# Side-chain swaps in a minibinder against Ena/VASP-like protein

The binder covered a surface of Ena/VASP-like protein built mostly from strands, where aromatic side chains lay among polar and positively charged ones.

Target sequence: LSTSEQSICQARASVMVYDDASKKWVPIKPGQQGFSRINIYHNTANNTFRVVGVKLQDQQVVINYSIVKGLKYNQATPTFHQWRDARQVYGLNFASKEEATTFSNAMLFALNVLSSPDSGDESF

Starting binder, 66 residues: GLSAQERFLKQLNAMLILYLKLRAEAGLGPEVDEEEYAEALEVIKEMEEETARDFFNNVMPAFFPN

In silico complex, binder last:
């Protein structure tokens, strides 16, 4: 983590992806089905955001995802949220509805910041 | 037994198999292995109906928007 990054939320979730080769949802790291602590970090120096998930059991980073402007975040159920890009579909299965809501509010905040004119001031 | 996250993953994949089977029957994708389909139906039979409906209606279409 850089010194200009700060967490804007924490939530527990397991991280999974759709594996196109096997046509199944799988844990993002093979053999690691447990919960991770998921943060959204805001880099205030350049006004960017990333999703960083660290496995609770062994502190391994399982996801480090830069949030892009226009990302479509789907709250498919109260505890399962998903998004996709050109490479993969990502899923978060939250430990509770409250943690899912906390995370989605922060994601929506990040997406709103990325869509605002203020985000351009630091990219001169 | 299976952990809550393992059960969730099993349910999610069972619903995916059902969705893919229905797409294959409509000519929209490859055939699904019949043994996997039968196993998926056993998992789905034990799911709460509202949960299964949510997966089918809200989660599955996001991967296959048409």
């Amino acid at each position: 983590l850089s010194t200009s990054e700060q967490s804007i939320c924490q939530a527990r979730a397991s991280v999974m992806v759709y594996d196109d080769a096997s046509k199944k949802w799988v844990p993002i790291k093979p053999g690691q089905q447990g919960f991770s602590r998921i943060n959204i970090y805001h880099n205030t120096a350049n006004n960017t955001f990333r999703v960083v998930g660290v496995k609770l059991q062994d502190q391994q980073v399982v996801i480090n995802y830069s949030i892009v402007k226009g990302l479509k975040y789907n709250q498919a159920t109260p505890t399962f949220h998903q998004w996709r890009d050109a490479r993969q579909v990502y899923g978060l299965n939250f430990a509770s509805k409250e943690e899912a809501t906390t995370f989605s509010n922060a994601m929506l905040f990040a997406l709103n910041v990325l869509s605002s004119p203020d985000s351009g001031d630091e990219s001169f | 037994g299976l952990s809550a996250q393992e059960r969730f993953l099993k349910q999610l994949n069972a619903m995916l198999i059902l969705y893919l089977k229905l797409r294959a029957e409509a000519g929209l994708g490859p055939e699904v292995d019949e043994e996997e389909y039968a196993e998926a139906l056993e998992v789905i039979k034990e799911m709460e109906e509202e949960t299964a409906r949510d997966f089918f209606n809200n989660v599955m279409p996001a991967f296959f928007p048409n």

The binder's first helix ran past target M16, Y18 and W25, while its third helix met target N74, A76 and R84. Both helices touched target W25 and F80.

All structures and outcomes here were predicted by a model, and none was tested experimentally. Each candidate carried one swap and was compared with the reference, the best design up to that point.

## N13→E

Swapping N13 in the first helix for glutamate was predicted to weaken binding. The asparagine had rested against target K24 and W25 and hydrogen-bonded to the W25 backbone. The candidate could not be placed reliably, but glutamate's lack of a side-chain hydrogen-bond donor may have mattered.

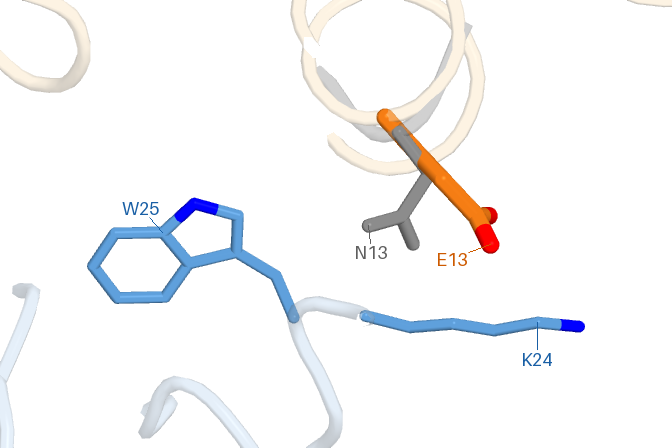
N13→E laid onto the earlier pose, with the old side chain gray, the new one orange, and target K24 and W25 blue. These views use one predicted model apiece and draw its polar contacts as dashes; the text goes by what most predictions agree on, which may be fewer bonds.

## F63→Y

The calculation disfavored F63→Y, in the third helix. Phenylalanine had touched target W25, Q82 and V89. An added hydroxyl may have suited this largely nonpolar patch poorly, though the candidate's position was too uncertain to tell.

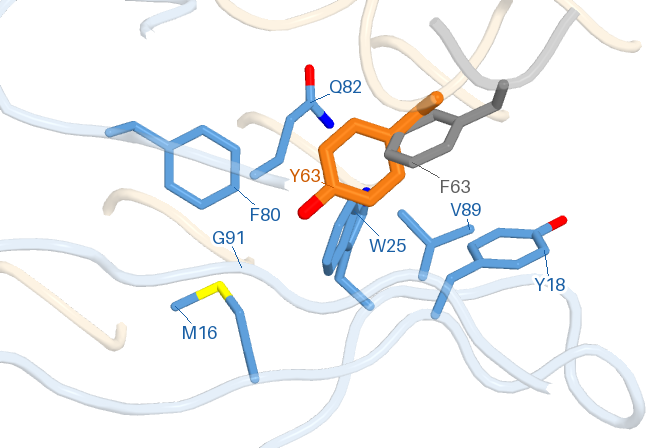
F63→Y laid onto the earlier pose, near target Y18, W25, Q82 and V89.

## A62→F

A62→F was predicted to strengthen binding greatly, and the candidate became the reference. Alanine, in the third helix, had offered only a backbone hydrogen bond to target R84. Phenylalanine kept that bond and spread across target K72, N74, Q82, W83 and R84, probably burying surface that a methyl group could not reach.

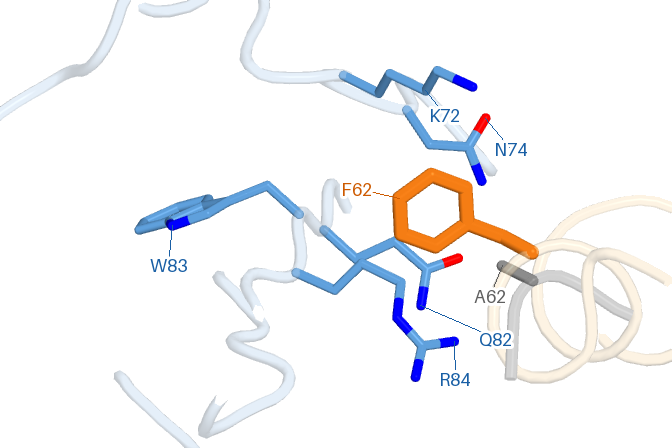
A62→F among target K72, N74, Q82, W83 and R84.

## L16→T

In the first helix, L16→T was predicted to be beneficial and was carried forward with F62. Both leucine and threonine lay against target Y18, so the contacts did not explain the gain. A smaller, partly polar side chain may have fitted more comfortably beside the ring.

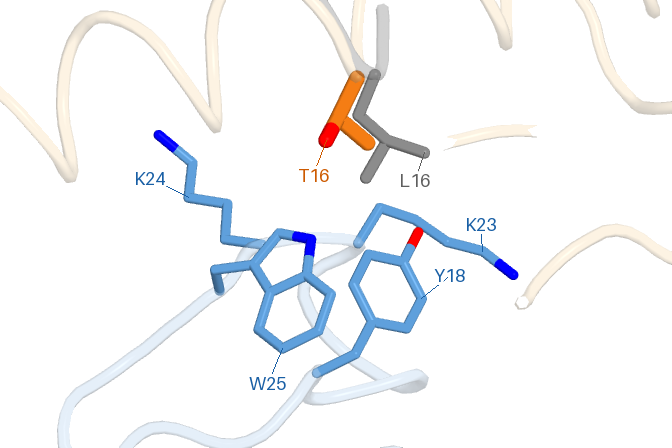
L16→T beside target Y18, K23, K24 and W25.

## F8→Y

F8→Y was far inferior by the score. Phenylalanine had reached from the first helix to target M16, F80 and N93, whereas tyrosine lost M16. Accommodating the hydroxyl perhaps shifted the ring out of a close nonpolar fit.

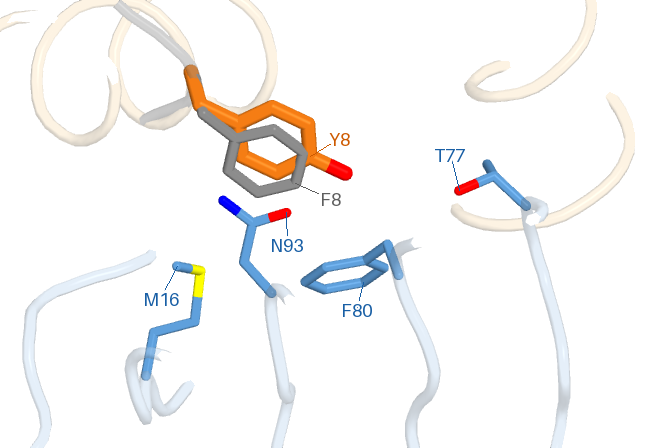
F8→Y with target M16, T77, F80 and N93.

## Y37→L

The swap Y37→L was predicted to be neutral and was not kept. Neither side chain at this second-helix position made lasting contact with the target, consistent with the lack of effect.

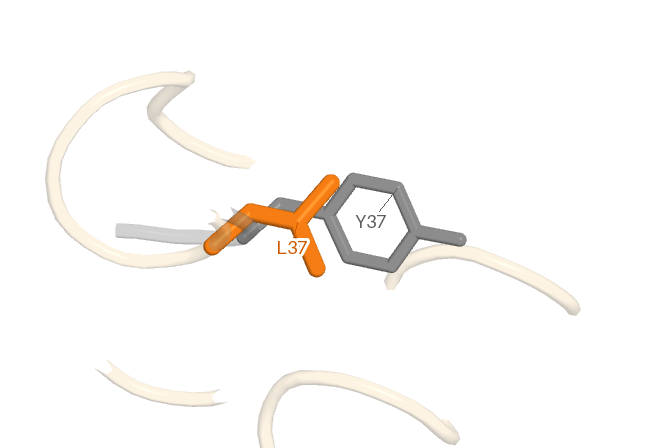
Y37→L, with no target residue close enough to draw.

## F8→L

Leucine in place of F8 was predicted to destabilize the complex severely. It touched target M16, F80 and N93 just as phenylalanine had, so its partners alone gave no explanation. A smaller, branched side chain probably filled the site less well than a flat ring.

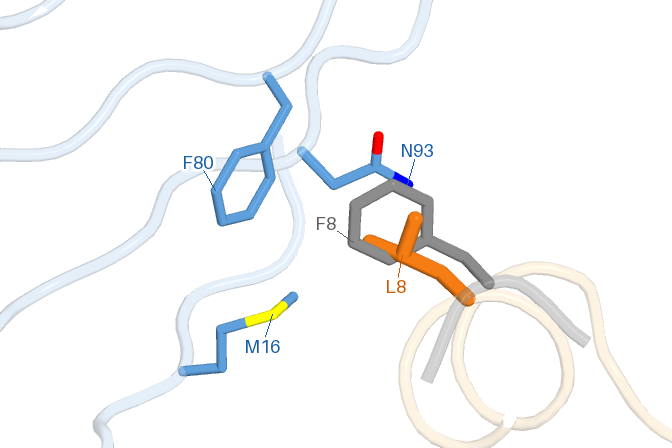
F8→L with target M16, F80 and N93.

## T16→E

T16→E was strongly disfavored by the calculation. Glutamate retained threonine's contact with target Y18 and even added a hydrogen bond to it. The cost of taking a longer, charged side chain partly out of water may have outweighed that bond.

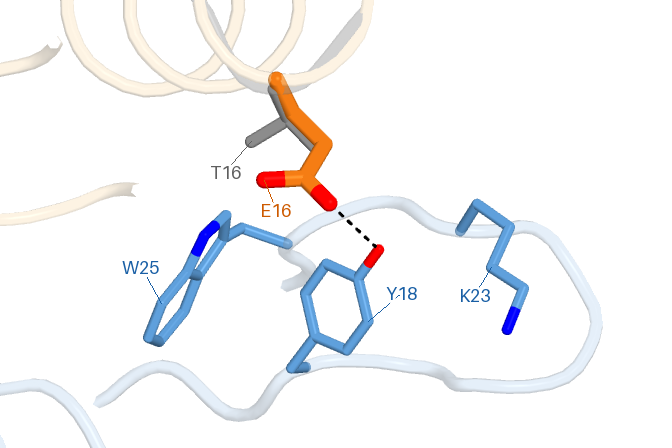
T16→E beside target Y18, K23 and W25.

## F63→Y alongside F62 and T16

On the updated reference, F63→Y was predicted to be deleterious again. Here phenylalanine had touched target Y18, W25 and V89. Tyrosine gained a hydrogen bond to target D20 and, through its backbone, another to target R84, but it left W25. The polar gains apparently did not repay the lost tryptophan contact.

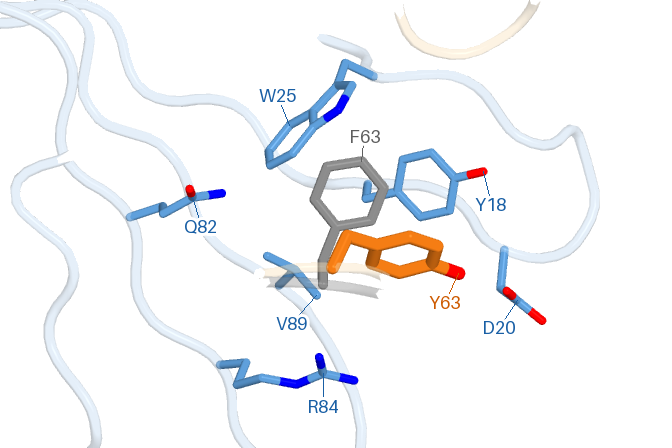
F63→Y among target Y18, D20, W25, R84 and V89.

## T16→W

Tryptophan at binder position 16 was predicted to weaken binding sharply. Threonine had sat against target Y18, but no dependable arrangement emerged for the candidate. Its bulky ring system may have crowded a site where even leucine had fared worse than threonine.

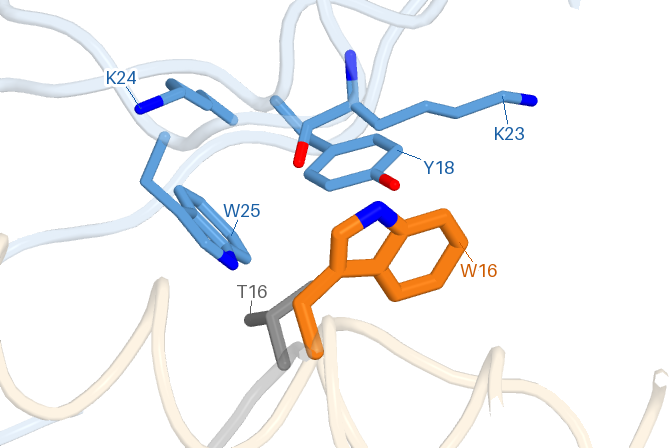
T16→W laid onto the earlier pose, near target Y18, K23, K24 and W25.

## L2→I

L2→I was about level with the reference by the score and was left behind. The position lay in a loop at the start of the binder, where neither isomer engaged the target consistently.

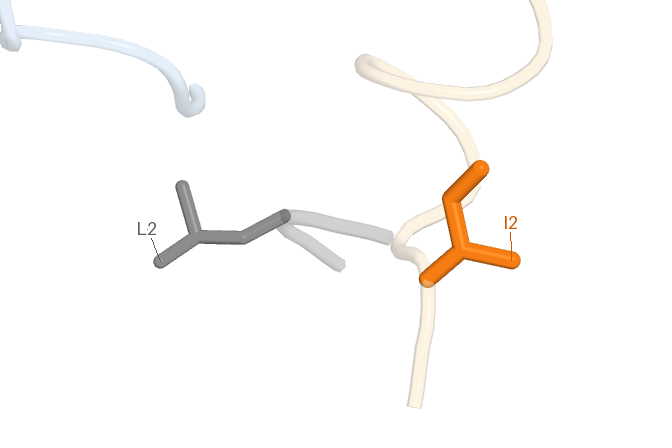
L2→I, with the old binder laid onto the new pose and no target residue near enough to draw.

## N13→W

The calculation heavily disfavored N13→W. The candidate's placement was uncertain, leaving its contacts unknown. A large indole was unlikely to reproduce the way the compact amide had fitted against target K24 and bonded to the target W25 backbone.

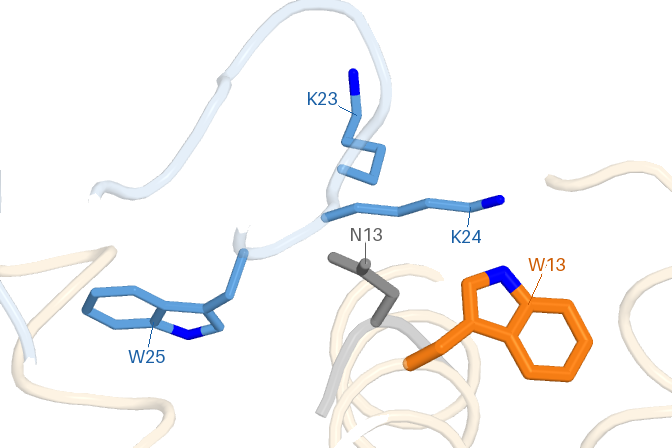
N13→W near target K23, K24 and W25.

## F63→M

F63→M was predicted to stabilize the complex greatly, and it joined F62 and T16 in the reference. Methionine kept the contacts with target Y18 and W25 and gave up V89, while neighboring binder F64 came to rest on target Y18. The flexible, nonpolar side chain may have let this end of the binder settle better against the target's rings.

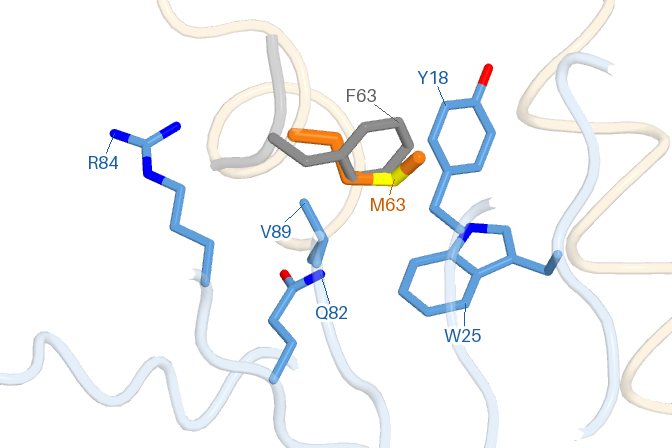
F63→M among target Y18, W25, Q82, R84 and V89.

## N13→R

Arginine in place of N13 was predicted to be highly deleterious. The contact with target W25 and the bond to its backbone vanished, and a positive charge now lay against target K24, probably causing repulsion. Binder Q5, E6 and F8 also lost their packing against target S14, Q33 and M16, respectively. A new salt bridge between binder E36 and target K23 evidently did not compensate.

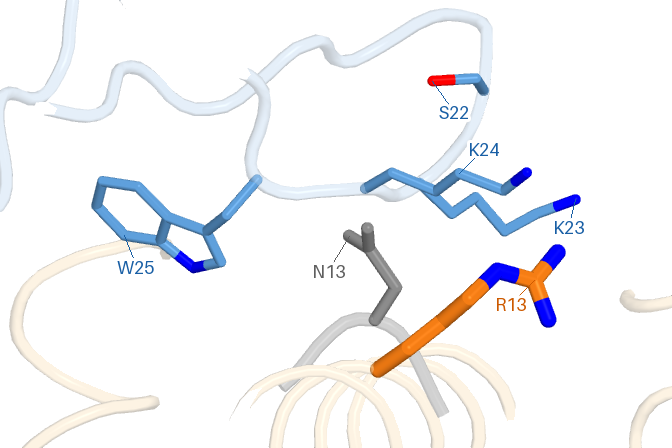
N13→R near target S22, K23, K24 and W25.

## L9→M

L9→M, in the first helix, was predicted to leave binding essentially unchanged, so leucine stayed. Methionine preserved the contacts with target M16, W25 and P27 and also reached V26. Either nonpolar side chain seemed adequate for this patch.

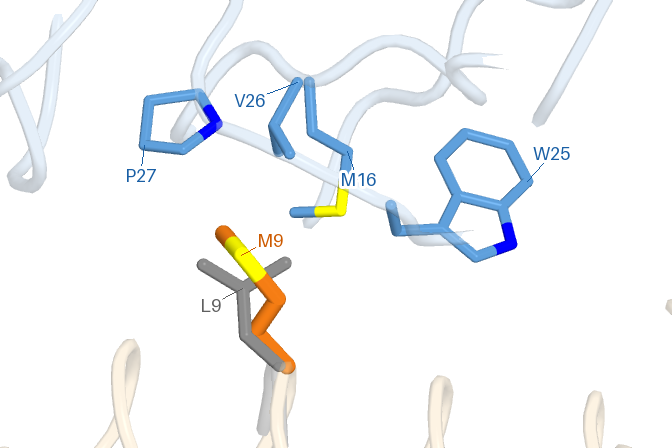
L9→M with target M16, W25, V26 and P27.

## F8→H

The F8→H candidate was inferior by the score. Histidine hydrogen-bonded to target N93 but gave up phenylalanine's packing against target M16, F80 and N93, suggesting that a small polar ring could not replace the hydrophobic one. Elsewhere, binder Q5 parted from target S14, and binder E6 from target Q33. Binder I17 and E36 reached target K23, and the binder M63 backbone bonded to target R84, without making up the difference.

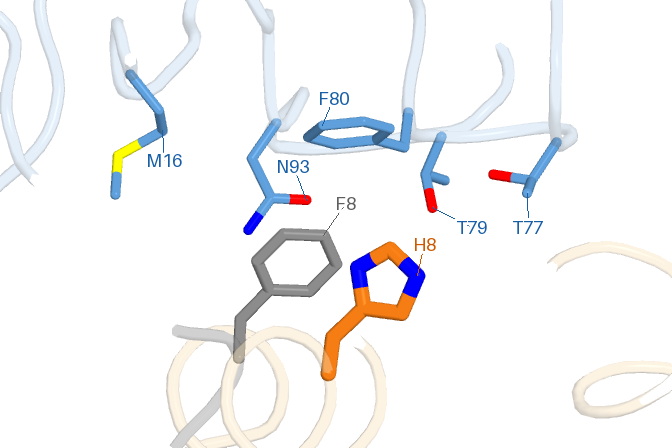
F8→H with target M16, T77, T79, F80 and N93.

## The final design and the target's preferences

The best design combined L16→T/A62→F/F63→M. It was far superior to the start by the score, and its interface was modelled with confidence.

Final sequence: GLSAQERFLKQLNAMTILYLKLRAEAGLGPEVDEEEYAEALEVIKEMEEETARDFFNNVMPFMFPN

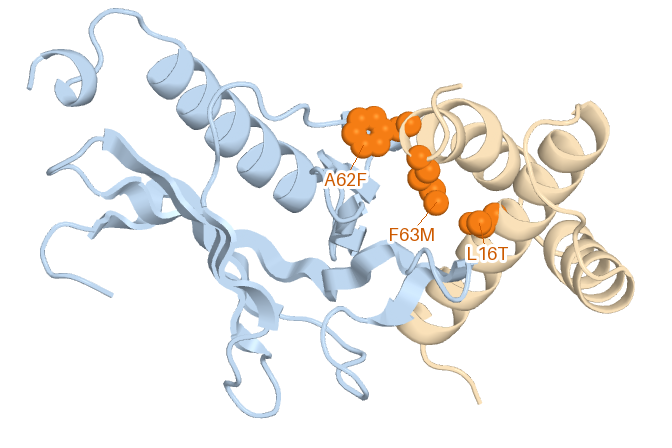
The final complex, with the target pale blue, the binder pale orange and the side chains that differed from the start as orange spheres.

On the binder's first helix, the predictions favored phenylalanine at position 8, against target M16, F80 and N93, over tyrosine, leucine or histidine. Position 9 accepted leucine or methionine. Asparagine was preferred at 13, where it bonded to the target W25 backbone, and the small threonine at 16, beside target Y18. Charged or bulky replacements were disfavored at both 13 and 16.

On the third helix, the predictions favored an aromatic ring at 62, reaching target K72, N74 and Q82 through R84. At 63 they favored flexible, nonpolar methionine against target Y18 and W25, and argued against tyrosine. Binder Q5, E6, L12, F55, N58 and V59 also lined the interface but were never varied, while swaps at positions 2 and 37, outside it, made little difference. Overall, the calculation rewarded well-fitted side chains around the target's aromatic residues, and disfavored trading that fit for extra hydrogen bonds or salt bridges.